The binder covers a patch of a DUF3168 domain-containing protein from Alphaproteobacteria that spans several strands, nearby loops and one side of a helix. This surface combines exposed hydrophobic side chains with small polar residues and many arginines.

Target sequence: MTIEGSDIIGALLLEGADLIAVVPADRIRAGRLPEGIPLPALLVRGVSSVARQPLKRNGPVRRTDRVSVTVRADSHRDRKDIISLVRRFCAFRTGQLGGGQNVSVLSAGTGPDVNGPGDSFEKTQDFRVSWDAED

The starting design is an 80-residue minibinder with three helices: GIEDLDYDDPDEVFRYINRVIRRLARRYGGEEDFLRAMRRIARRLLRYEEDFDDDELEDELEDLLRYARDQFREIKAARQ

The two are predicted to dock like this:
């Protein structure tokens, strides 16, 4: 099974007990948020991917994905608090994570505070995720 | 230097961070002194990585220091 960076980030979010207490696991989605989903919710999407020469001779291909995590919340405070929890459980994570080997996660920028559907409060935190990919 | 790192490449950034952690772990025996020194370097690195506001910077800093503390503890445990 081939994993992507979004799978790794999704797994990290699901491991975050303090995050799950605020954003239940069934509201952490890939692809798109269903119409009418209760808030707060998280949307995890892959943005781009690159492959690099292995660090060791004959080693696996090293892949880096940019992954976006969008928070949609009922209030400015909830948006702010949840984006901080997203960072807490993803930034600077390393190891065997979410089915990936030799994973490294860095924060890769945050977007502006914006309004989403129904005047919801949205914000996106990006991450760069590197790991040893199967090829 | 930190101003020349490719912040689009997590592996290059982590290699730098790990090098600093190992250097400071050799210099400091205690976790408190290690984290104080590490905090200064981490703050500089995060300022180059992206334009964090003050609250965002503190969030990222605490996350980086948590990683550094875990690495420091692993290094010290391996020497036992």

All structures and outcomes here come from computation, not from experiment. Each variant is built on the best design so far, called the template, and compared with it. Mutations always refer to the binder.

What does Q71R, in the third helix, do? It is favored by the calculation and becomes the template. Neither glutamine nor arginine keeps a steady hold on the target, so local contacts do not explain the gain. Elsewhere, binder D8 gains a backbone hydrogen bond to target R52, while binder D11 and E56 settle against target L55 and T110, respectively. The effect may be indirect.

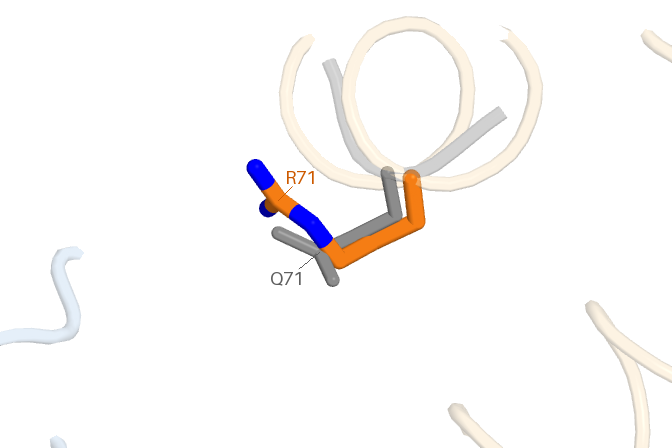
Q71R, with the old side chain in gray and the new in orange; target residues, blue in close-ups, are too distant to appear here. In every panel, a dashed line is a polar contact in that particular model; a bond that most other predictions lack is treated as absent in the text.

How does the neighboring mutation D70E fare? It is predicted to diminish binding and is discarded. The side chain lengthens but keeps its charge, and neither version engages the target. Distant contacts shift both ways: target R128, for example, trades a salt bridge with binder D8 for one with binder E49. No clear cause emerges.

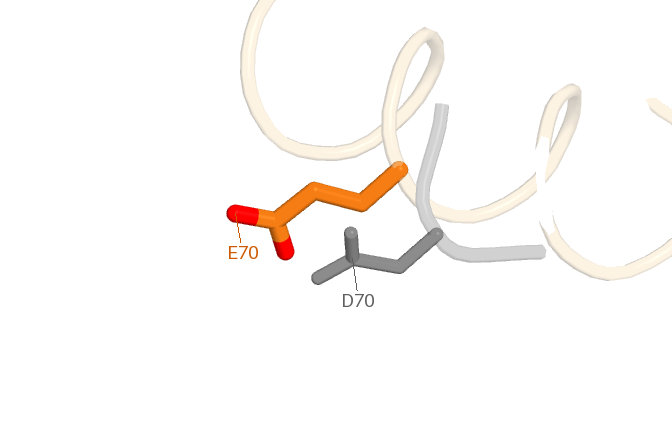
D70E, with no target residue near enough to draw.

What follows from R15F, in the first helix? This variant is expected to be a weaker binder, so the template stays. The arginine only grazes target L55, and phenylalanine finds no lasting partner. Binder Y67 gains contact with target F92, but binder E56 loses its salt bridge to target R87. The new ring presumably has no target surface to bury itself against.

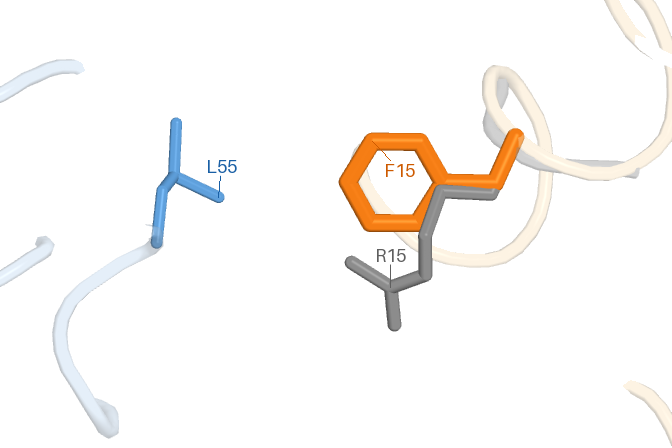
R15F beside target L55.

What happens with D55W+L64V, both in the third helix? The pair is strongly disfavored by the calculation and is dropped. Binder D55 forms a salt bridge with target K80, which tryptophan gives up without finding a replacement. Valine still meets target F92, as leucine does, though its shorter, branched side chain may fit less snugly and suits a helix less well. Either mutation could be responsible.

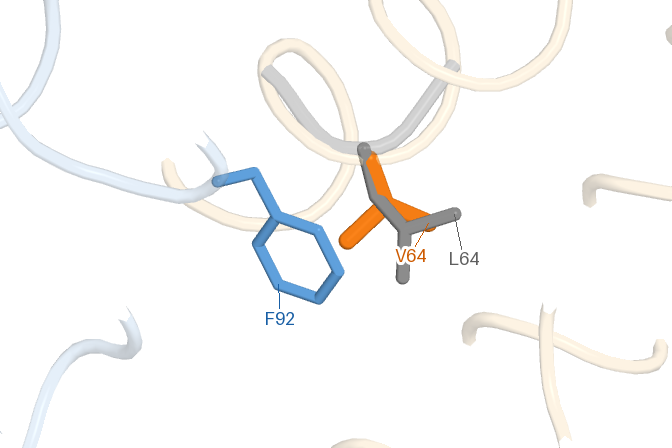
L64V beside target F92.

How does E49M+E56T+E60W, spanning the second and third helices, compare? It is predicted to diminish binding, and none of the three is kept. Methionine makes firmer contact with target L106. Threonine stays against target T110 but lacks the glutamate's hydrogen bond to it and salt bridge to target R87. Tryptophan exchanges a hydrogen bond to target S107 for broad contact with target R87, S107, A108, G109 and Q125. Binder Y7 and E50 also lose polar links to target R128. The added packing apparently fails to repay these losses.

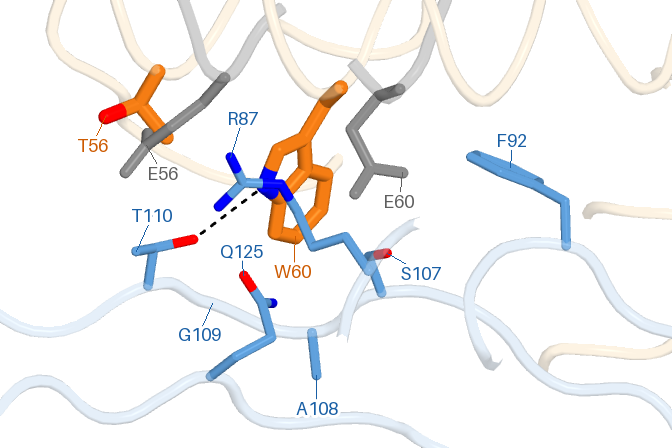
E60W and E56T with target R87, F92, S107 to T110 and Q125.

What about E49M+D63P, in the same two helices? This combination is predicted to boost binding and becomes the template. Where binder E49 only skims target L106 and S107, methionine rests against target F92 and L106, plausibly a better match for these hydrophobic groups. Proline replaces a loosely engaged aspartate and sits against target A91. Nearby, binder D59 presses onto target S84 and R87, and binder E62 gains a salt bridge to target R88. Neither mutation is tested alone, so the credit cannot be divided.

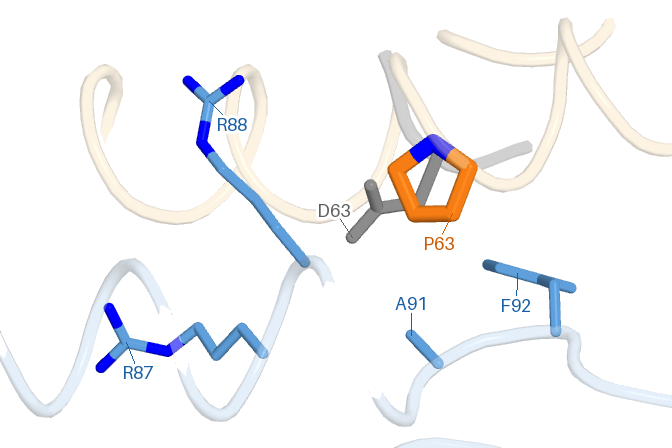
D63P with target R87, R88, A91 and F92.

What comes of E50N+D59L, in a loop and the third helix? The calculation disfavors it, and the template stands. Asparagine preserves the glutamate's contact with target A108 and its hydrogen bond to the backbone of target G109. Leucine, however, merely brushes target S84, whereas binder D59 hydrogen-bonds to that serine and forms salt bridges with target R87 and R88. Removing an acid from this basic patch is the likelier cause.

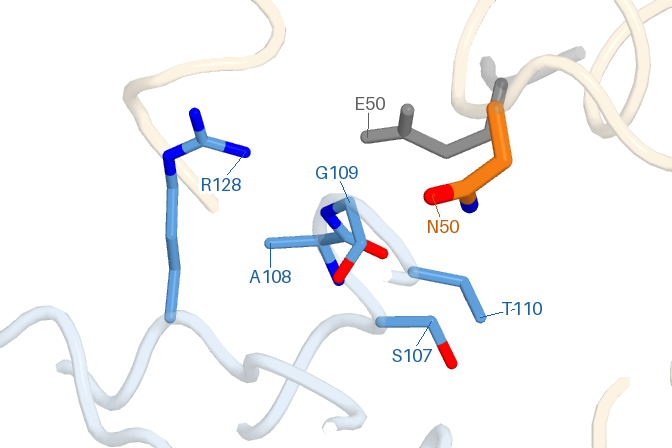
E50N with target S107 to T110 and R128.

Does reversing a third-helix charge with D70R matter? Predicted binding is about the same, and the mutation is not adopted. Unlike the aspartate, arginine reaches the target and hydrogen-bonds to its T94. That bond may only just offset the cost of shedding water and ordering a long side chain.

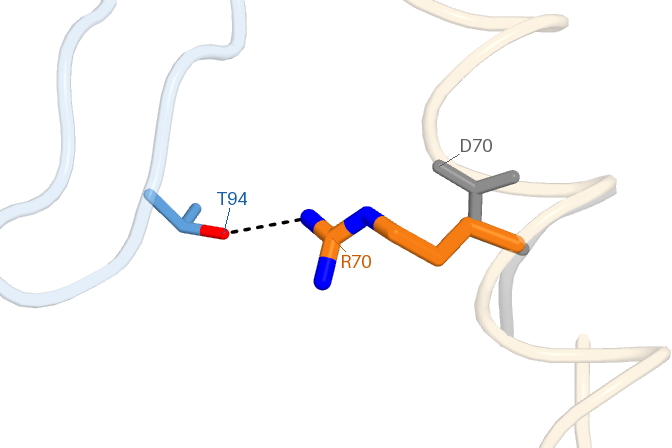
D70R beside target T94.

How is the third-helix mutation L64F received? The calculation shows no real preference, so leucine remains. Both side chains lie against target F92, and elsewhere binder E50 adds a hydrogen bond to the backbone of target A108. Leucine seems to supply all the bulk this position can use.

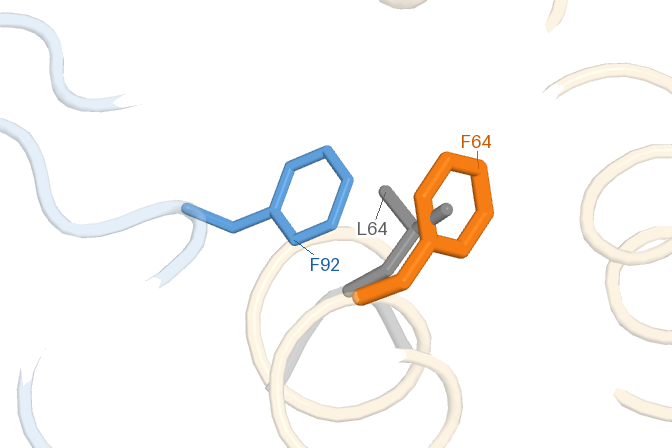
L64F beside target F92.

What is the effect of the loop mutation E50M? It is expected to bind about as well as the template, which is retained. Methionine cannot keep the hydrogen bond to the backbone of target G109, but it stretches along target S107, A108 and G109. Packing appears to compensate for the lost polar interaction.

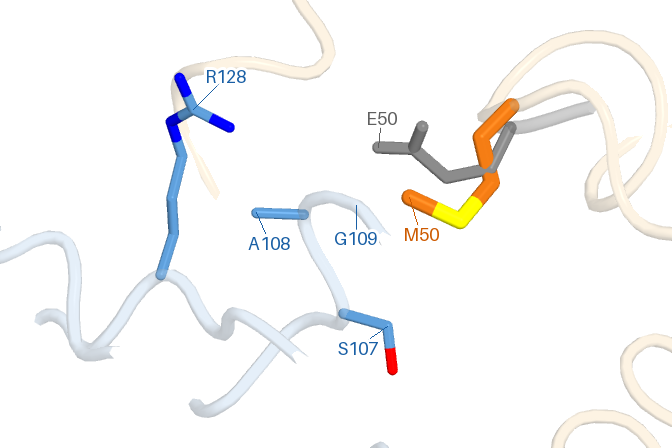
E50M with target S107, A108, G109 and R128.

And D11W, early in the first helix? The result is expected to be a weaker binder and is set aside. Tryptophan leans on target R62 in place of the aspartate's salt bridge, and binder E50 loses its hydrogen bond to target G109. Aromatic rings can pair well with arginine, but this site seems to prefer an opposite charge.

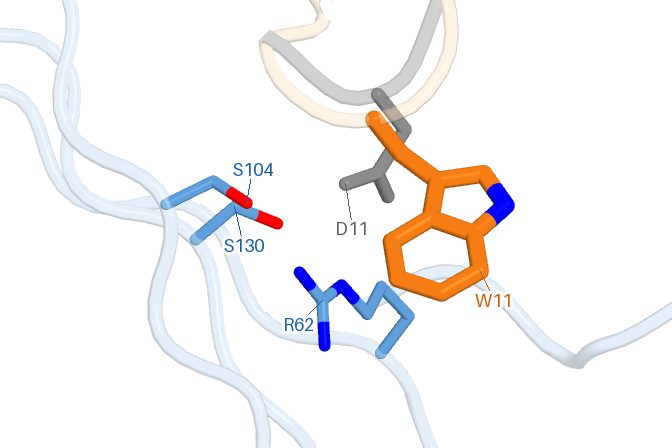
D11W with target R62, S104 and S130.

What does D8N do in the loop before the first helix? It leaves predicted binding essentially unchanged and is not carried forward. Asparagine stays against target R128, with a hydrogen bond replacing the salt bridge. A negative charge therefore looks optional here.

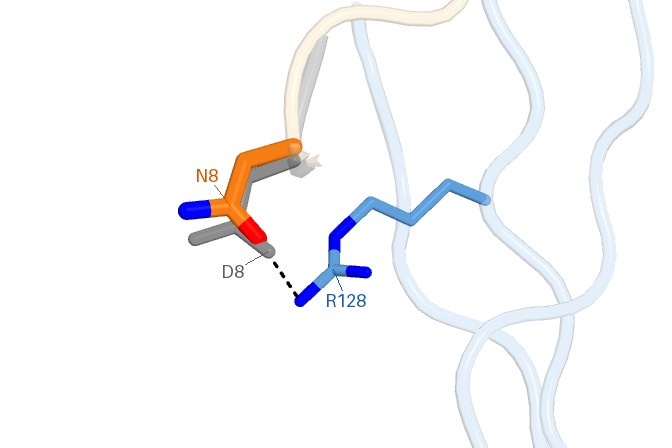
D8N beside target R128.

How does F52M+P63Q+K76M, in a loop and the third helix, turn out? It is favored by the calculation and becomes the template. Glutamine keeps the proline's contact with target A91, extends to target R88 and is generally more comfortable in a helix. Binder F52 has only a glancing contact with target S107, and M52, K76 and M76 have no steady partner. Binder D8 and D9 regain contacts with target R52, as does binder F14 with target V105, while binder E62 loses its salt bridge. P63Q is a plausible contributor, but its effect is not isolated.

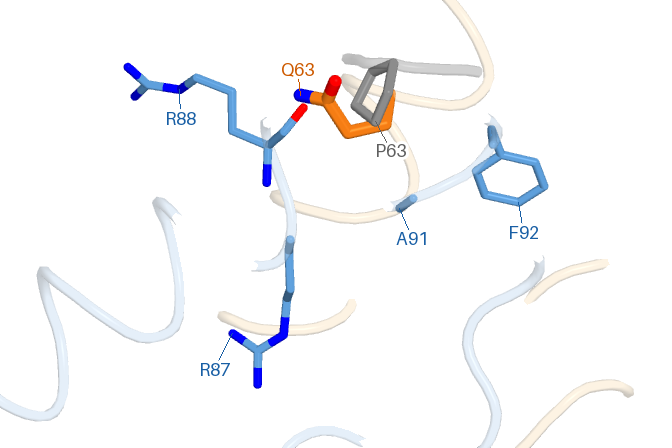
P63Q with target R87, R88, A91 and F92.

What results from Y7E+D9R+Y67H, in the opening loop and third helix? It is predicted to diminish binding, so the template is kept. Glutamate gains a backbone hydrogen bond to target R128, which binder Y7 hardly reaches. However, D9R turns a salt bridge with target R52 into a meeting of positive charges, and histidine only skirts target F92 and T94, where binder Y67 rests on the threonine. Repulsion and looser packing may both contribute.

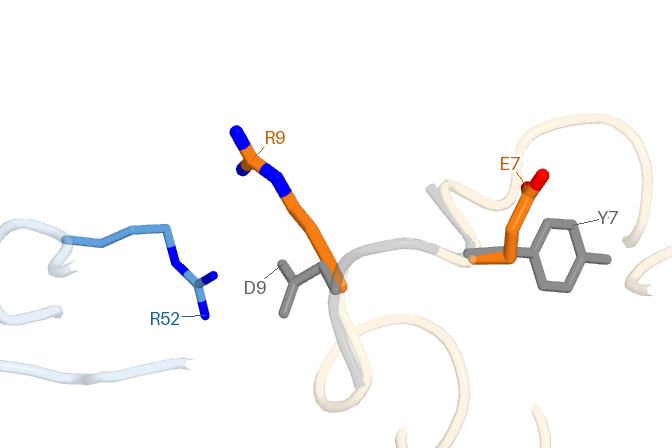
D9R and Y7E with target R52.

What does the third-helix mutation Y67I do alone? It is expected to give a much weaker binder and is rejected. Isoleucine contacts target F92 instead of T94. Binder Q63 gains contacts with target A91 and F92, but hydrogen bonds from binder D8 to target R52 and from binder E56 to target T110 disappear. The tyrosine's reach to target T94 may matter, an inference consistent with the Y67H variant.

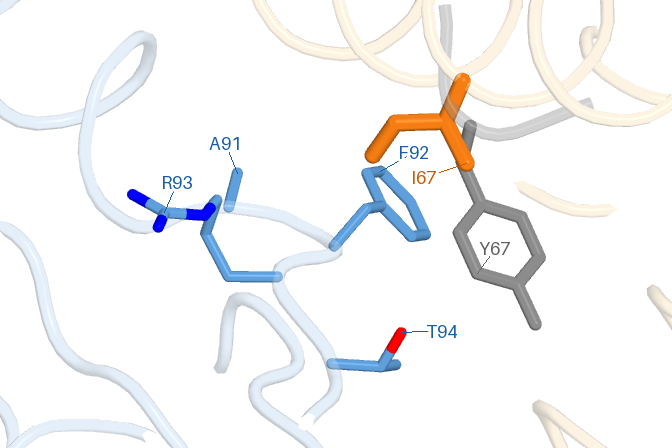
Y67I with target A91, F92, R93 and T94.

What if D8G removes a side chain from the opening loop? The calculation rates it about level with the template, which stays. Glycine retains only a faint contact with target R128, losing both the salt bridge to it and the backbone hydrogen bond to target R52. Binder R66 also moves away from the like charge of target R88, which might compensate. Together with D8N, this suggests that the aspartate is dispensable.

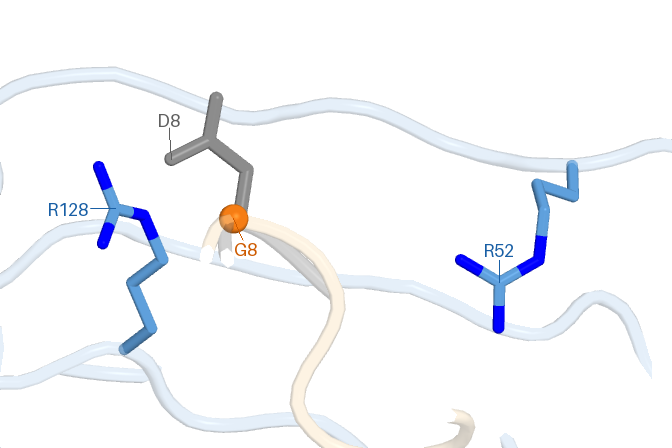
D8G with target R52 and R128.

The best design overall carries E49M+F52M+D63Q+Q71R+K76M relative to the start. It is strongly favored over the starting design by the calculation, and its interface is predicted with confidence.

Final sequence: GIEDLDYDDPDEVFRYINRVIRRLARRYGGEEDFLRAMRRIARRLLRYMEDMDDDELEDELEQLLRYARDRFREIMAARQ

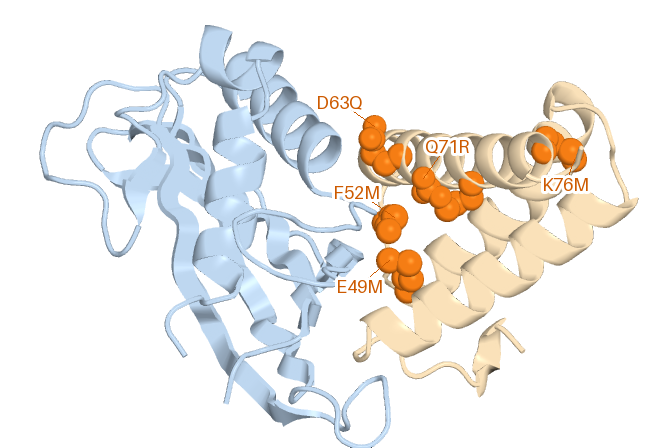
The final complex, with the target in pale blue, the binder in pale orange and side chains that differ from the start as orange spheres.

For this target, the predictions favor a hydrophobic center bordered by well-placed acids. Binder P10, V13 and M49 cover target L106, while binder F14, I17, L46, M49 and L64 surround target F92. Binder position 64 accepts leucine or phenylalanine, and position 67 does best with tyrosine, which reaches target T94. Glutamine at binder position 63 fits against target R88 and A91.

Around that center, the favored design pairs binder D9, D11, D55 and D59 with target R52, R62, K80 and R87, respectively, and binder E56 and E60 hydrogen-bond to target T110 and S107. Of these acids, only D11 is tested alone. Binder positions 8 and 50 are more permissive. The predictions argue against exchanging the paired acids for hydrophobic side chains, placing a positive charge beside target R52, or shortening binder Y67.